Student: The target is an HPt domain-containing protein from Paracoccaceae: MAAITRLEPSESIAVDCSAVATLFRTHGSLLAEDVLMGHVEQITDRIAALDAAIGTPGCAPIAETARMLSGLATEIGLTSLAHTLTAVAQAETAGNHAAVPALWNRVKRIGDLSLVRLWDMPQLRM

The starting binder is a 66-residue minibinder: EREREREREREKRELKKEIRELYQLYRELYEEYVASGGDEDLEKLLDEIHQLIKEAYIELIEVIRQ

Structure prediction before any mutation:
Amino acid sequence: MAAITRLEPSESIAVDCSAVATLFRTHGSLLAEDVLMGHVEQITDRIAALDAAIGTPGCAPIAETARMLSGLATEIGLTSLAHTLTAVAQAETAGNHAAVPALWNRVKRIGDLSLVRLWDMPQLRM
Amino acid sequence: EREREREREREKRELKKEIRELYQLYRELYEEYVASGGDEDLEKLLDEIHQLIKEAYIELIEVIRQ
Repeated sequence: MAAITRLEPSESIAVDCSAVATLFRTHGSLLAEDVLMGHVEQITDRIAALDAAIGTPGCAPIAETARMLSGLATEIGLTSLAHTLTAVAQAETAGNHAAVPALWNRVKRIGDLSLVRLWDMPQLRM
Repeated sequence: EREREREREREKRELKKEIRELYQLYRELYEEYVASGGDEDLEKLLDEIHQLIKEAYIELIEVIRQ
């Protein structure tokens, strides 16, 4: 007997305002704005590149890139995106190739929502 | 192919410049907002500029994805 054996996937988007505050404290306002823009660009570009590669026979492993992107997302407070990217990396590393496409679709959806919501953080409103 | 990549790079460069200029304007008006003790007209203007920054970033993301 299993009382509750699975949970519905959550689509809530978690952001960490203290991560953005740390970025601004570390770099100052002018540099932090450019660092933020660079992270957004790199996350966007790399997700698009991985999207083109995933599902292709003979695709190189993506776990290392997914972990690197998880770090970039963490640095700018996109916690849900970071966790989902880590889940992709963990699934690939464990050989769970059946899970990767579904997790990747979540990365894309959460990424879109997170990149829009990023601008609601108090630090980015000054 | 190569011409299209140059066009995309120019679009990215122009959007990044626009975003930096909007940030500069936002920062200057925010200082006025604080100095005024929270003027509601400045608050509304700051909200509008923040929306423009958000829209410019969304456009930048779309250009990157091309």

How does it sit?

Tutor: Every structure and binding effect here is a computed prediction, not a measurement. Two binder helices face the target. On the first, K12 and K16 form salt bridges with target E41, R20 with D34, and R27 with E33, while Y26 and Y30 rest on target M126. On the second, Y57 lies against target M37, V40 and W119, and R65 pairs with target D112.

Student: Does R27G/R65E make this binder stickier to the target?

Tutor: No, it is predicted to be far less sticky, with no reliable pose. The arginines paired with target E33 and D112. Glycine removes one positive charge and glutamate reverses the other, plausibly a poor match for those acids.

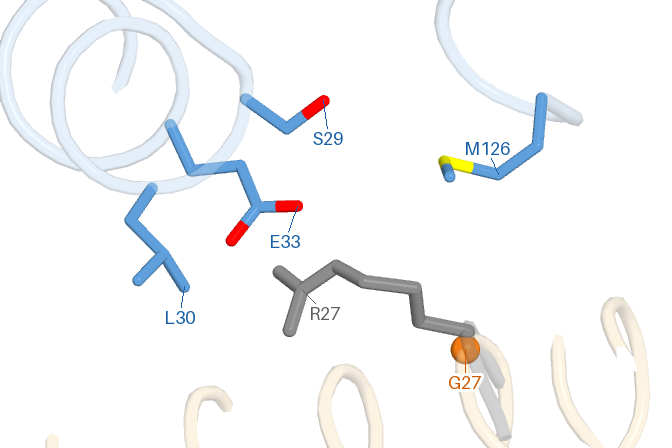
R27G on the earlier pose near target E33 and L30, with the old side chain gray, the new orange and target residues blue. Here and below, any dashes link polar atoms that lie close in one sampled model; the text goes by what most predictions agree on, which may be fewer bonds.

Student: Is binding worse or better with Y30W/Y57Q?

Tutor: Better, the prediction says, so this becomes the running best. Binder W30 still rests on target M126. The smaller, polar Q57 leaves target M37 and V40 for L115 and V116, and hydrogen-bonds to W119. The pose shifts, bringing binder I19 onto target W119 and binder R20 to target E41. Neither mutation can take sole credit.

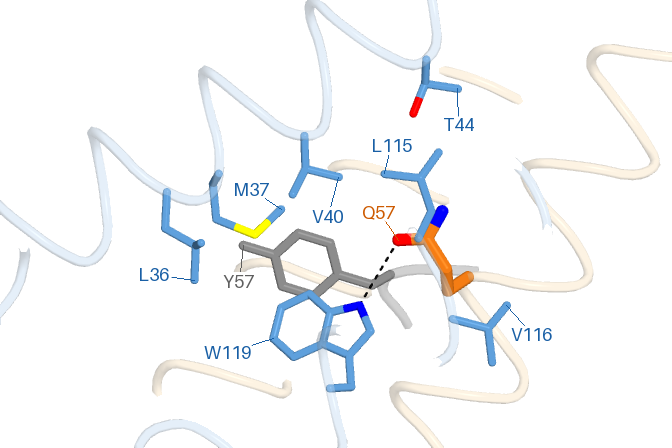
Y57Q among target V40, L115, V116 and W119.

Student: True or false: adding R27K/L60Y would boost affinity.

Tutor: False; predicted affinity falls sharply, and no dependable pose emerges. In the running best, R27 only grazes target E33 and its neighbors, and L60 grazes target T44. Lysine even preserves the charge, so the contacts don't explain this loss.

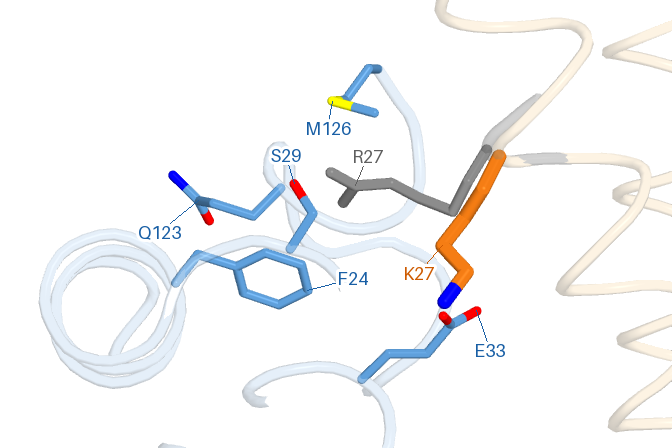
R27K, laid onto the earlier pose, near target S29, E33 and M126.

Student: How does Y23E/I61A change affinity?

Tutor: It probably leaves predicted affinity about unchanged, and the running best stays. Y23 lay against target E33, W119 and L124, and I61 against target D112. Neither replacement keeps a steady contact, but the binder sits differently, so this says little about their value in the earlier pose.

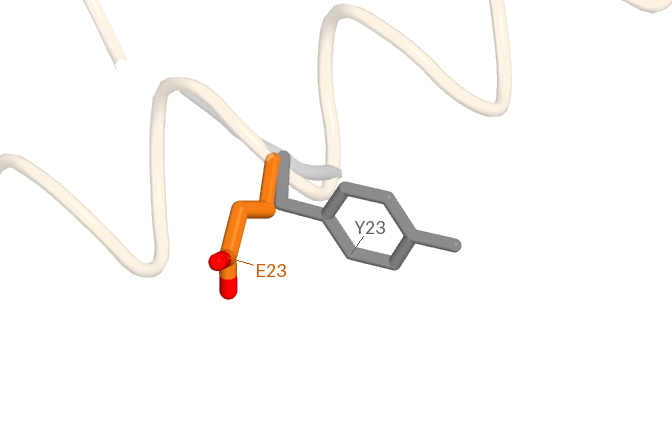
Y23E, with the old binder laid onto the new pose and no target residue close enough to draw.

Student: Does R20Q/I53T make it stickier?

Tutor: No, far less sticky in the model, which finds no convincing pose. R20 bridged target D34 and E41, and I53 leaned on target W119. Neutral glutamine cannot form salt bridges, and threonine offers less nonpolar surface; either could matter.

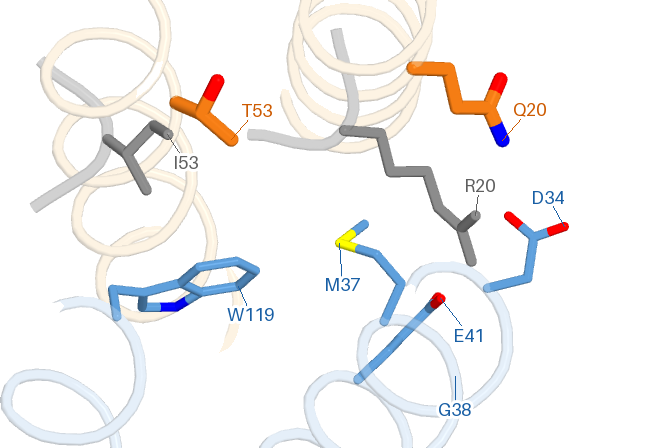
R20Q/I53T near target D34, E41 and W119.

Student: Is binding worse or better with R27H/L60I?

Tutor: Much worse, as computed, and the pose is uncertain. Histidine is shorter than arginine and mostly neutral, and isoleucine branches closer to the backbone than leucine. But the original residues only brushed the target, around E33 and T44, so the cause is unclear.

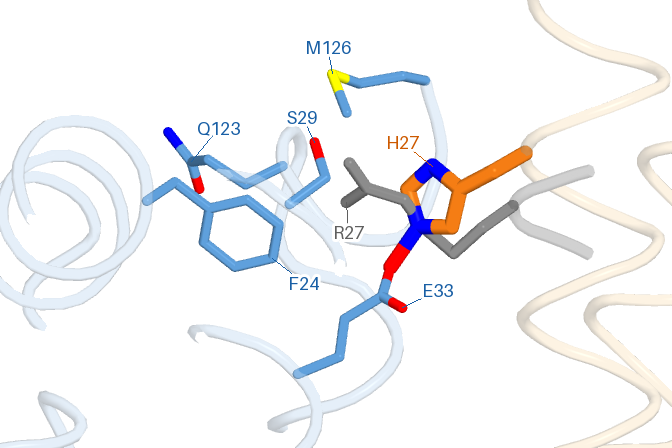
R27H near target S29, E33 and Q123.

Student: True or false: Y23H/Y26F/I61V would raise affinity.

Tutor: False; expected affinity drops steeply. Binder H23 keeps the tyrosine's neighbors and adds hydrogen bonds to target E33 and the L124 backbone. F26, lacking a hydroxyl, loses the bond to the target's M126 backbone and rests on R125. V61 trades target D112 for T44. New hydrogen bonds evidently don't guarantee a better design.

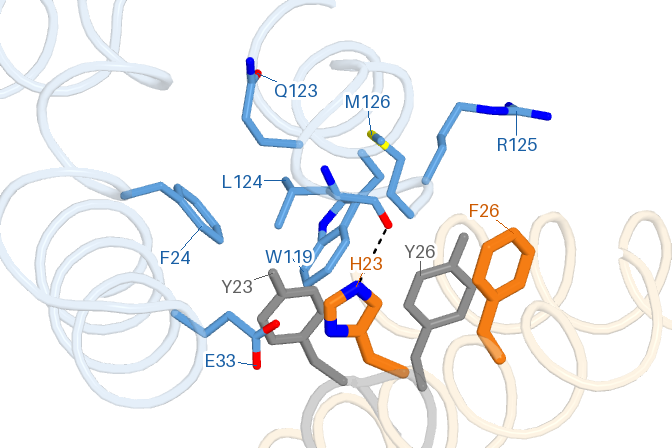
Y23H/Y26F beside target E33, W119, L124, R125 and M126.

Student: What does Q24Y/I61K do to affinity?

Tutor: It probably lowers it, according to the model. Binder Y24 settles on target L30, which glutamine hardly reached. K61 lies against target D112, as isoleucine did, but forms no salt bridge. Burying a charge without a firm partner may be the cost.

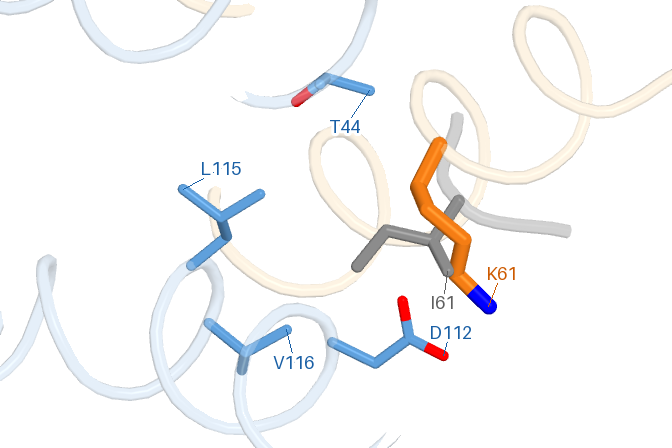
I61K near target D112, L115 and V116.

Student: Does R20L/W30I/Q57M make the binder stickier?

Tutor: No, it is predicted to be less sticky. Binder L20 keeps target M37 but loses the bridges to D34 and E41, while I30 stays on target M126. M57 adds target V40 but gives up the hydrogen bond to W119. Nonpolar contact may not repay those polar losses.

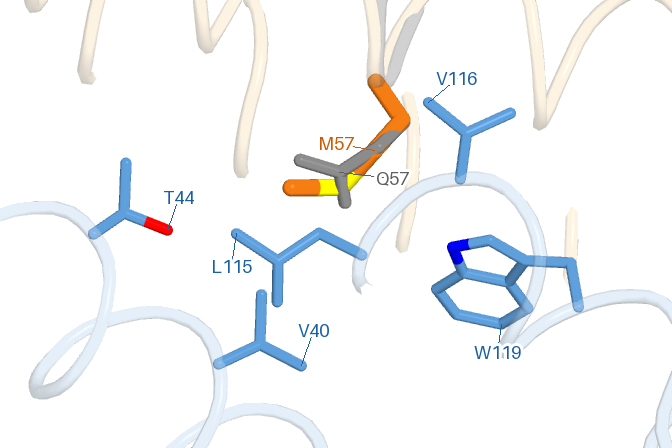
Q57M among target V40, L115, V116 and W119.

Student: Is binding worse or better with H50K/L60N/I61F?

Tutor: Far worse in the prediction, with no trustworthy pose. H50 hydrogen-bonded to target D120 and the W119 backbone, and rested on R125, where lysine might be repelled. Position 60, near target T44, also turns polar, and 61, on target D112, grows bulkier, so blame is hard to assign.

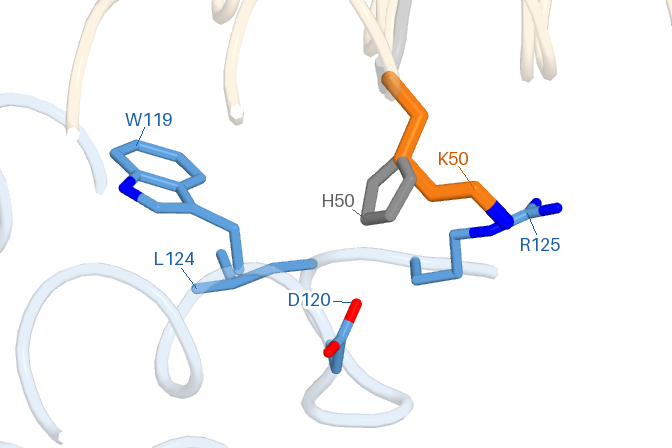
H50K on the earlier pose, near target W119, D120 and R125.

Student: True or false: R20W/Y23M/D47Y would improve affinity.

Tutor: False; computed affinity plunges and the placement becomes unreliable. The mutations remove R20's bridges to target D34 and E41, D47's bridge to target R125, and the Y23 ring beside target W119. Uncharged replacements presumably suit those charged partners poorly.

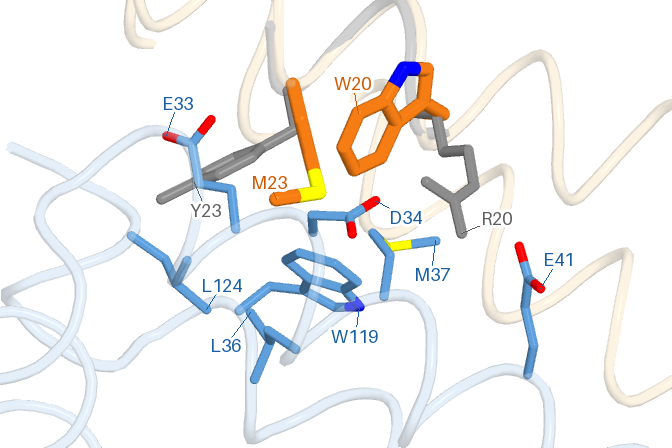
Y23M/R20W near target E33, D34, E41 and W119.

Student: How does Y23F/W30Y/R65W change affinity?

Tutor: It probably raises it greatly, making this candidate the running best by prediction. Binder F23 adds target F24 and L36 to its neighbors, and Y30, restored, stays on target M126. W65 exchanges the salt bridge to target D112 for a hydrogen bond and spreads over I47, A48, D51 and K108. A broad ring seems to suit that patch, though it isn't tested alone.

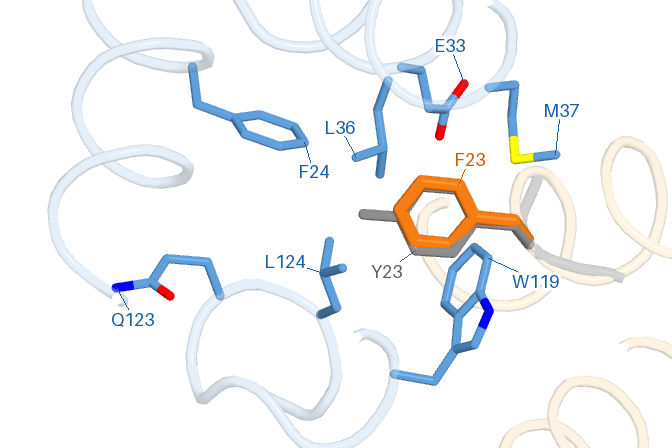
Y23F among target F24, E33, L36, W119 and L124.

Student: Does I58A/L60Y make that design stickier?

Tutor: No, about equally sticky in the model, so neither is kept. Binder A58 almost loses target V116, while Y60 reaches beyond target T44 to touch E41 and hydrogen-bond to D45. Binder W65 loses its bond to target D112. Gains and losses may cancel.

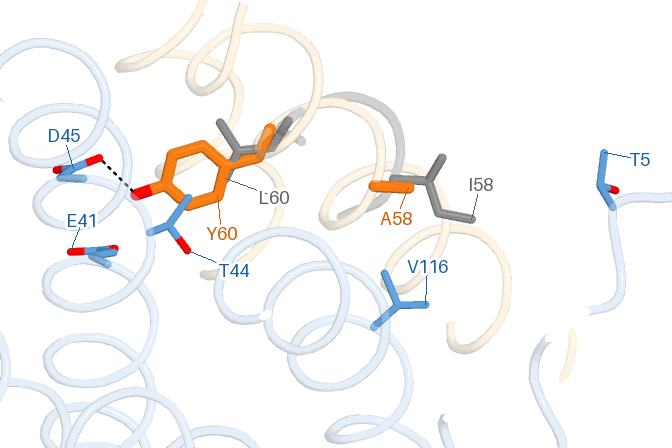
L60Y/I58A near target E41, T44, D45 and V116.

Student: Is binding worse or better with L60Y/W65R?

Tutor: Worse, by prediction. Binder Y60 again bonds to target D45. R65 regains its salt bridge with target D112 but gives up the tryptophan's broad packing. Since L60Y was tolerated alongside I58A, losing tryptophan is the likelier cause.

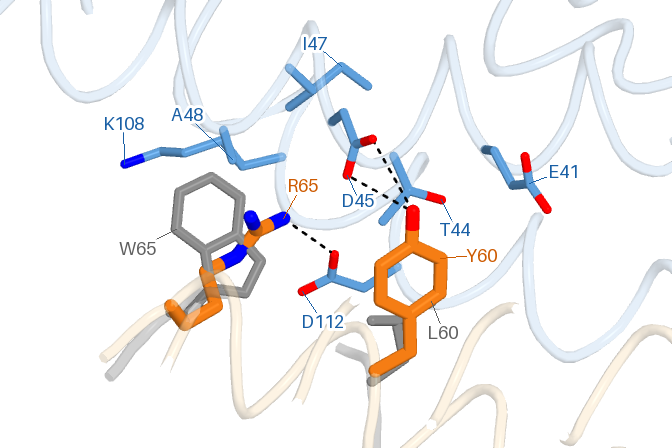
W65R/L60Y near target D45, I47, A48, K108 and D112.

Student: True or false: F23Y/I64A would boost affinity.

Tutor: True, predicted affinity goes up, and this becomes the running best. Binder Y23 gives up target F24 and L36 but hydrogen-bonds to E33. A64 only skims target T44, where isoleucine packed. Binder K12 gains a bridge to target D45, and binder K54 and I61 reach target V116 and L115. The smaller alanine may let the helix settle, but the hydroxyl could matter too.

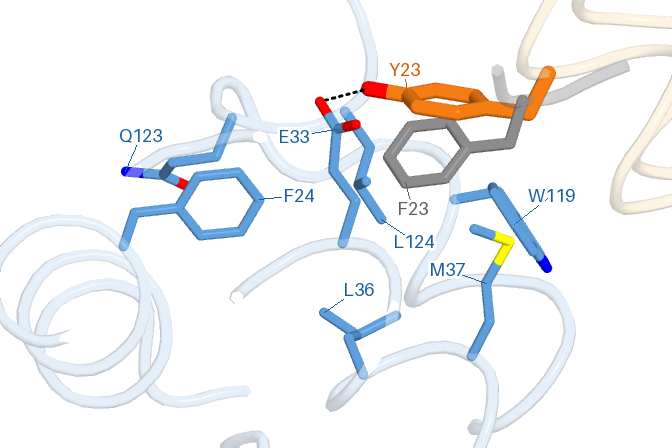
F23Y beside target E33, W119 and L124.

Student: How does Y30Q/Q57F change affinity?

Tutor: It probably lowers it sharply; the model offers no credible pose. Binder Q30 removes the ring resting on target M126. Binder F57 cannot make glutamine's hydrogen bond to target W119 and may crowd L115 and V116.

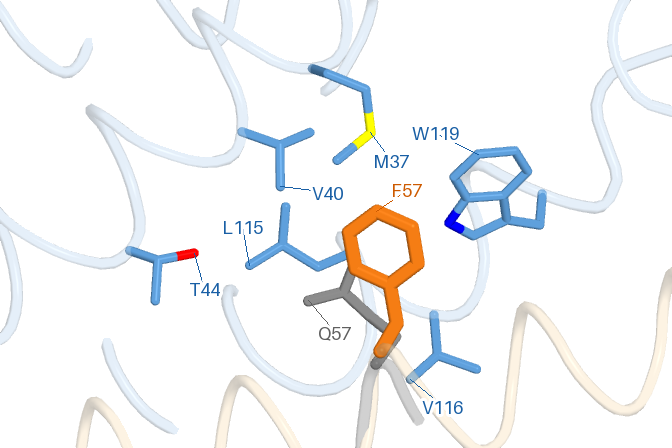
Q57F among target V40, L115, V116 and W119.

Student: Which design is best overall?

Tutor: The running best after F23Y/I64A: EREREREREREKRELKKEIRELYQLYRELYEEYVASGGDEDLEKLLDEIHQLIKEAQIELIEVAWQ

Its net change is Y57Q/I64A/R65W. It has a confidently modelled interface and is predicted to bind far better than the start.

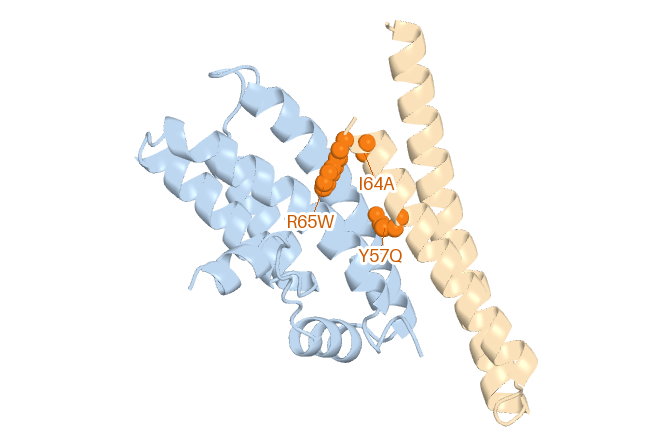
The final complex, with the target pale blue, the binder pale orange and side chains that differ from the start as orange spheres.

Student: So what does this target want from a binder?

Tutor: The predictions favor positive charges along its acids: binder K12 and K16 at target D45, R20 at D34 and E41, and R27 at E33. Around target W119, they favor nonpolar I19 and I53, an aromatic ring at 23, and hydrogen bonds from H50 and Q57. Binder Y26, Y30 and D47 hold the target's R125–M126 tail. Near the binder's end, they favor tryptophan at 65 across target I47, A48 and K108, with isoleucine at 61 and room for alanine at 64.

They argue against replacing R20 or R27, or putting a nonpolar side chain at 57. Those mutations always came with others, so each warning is an inference.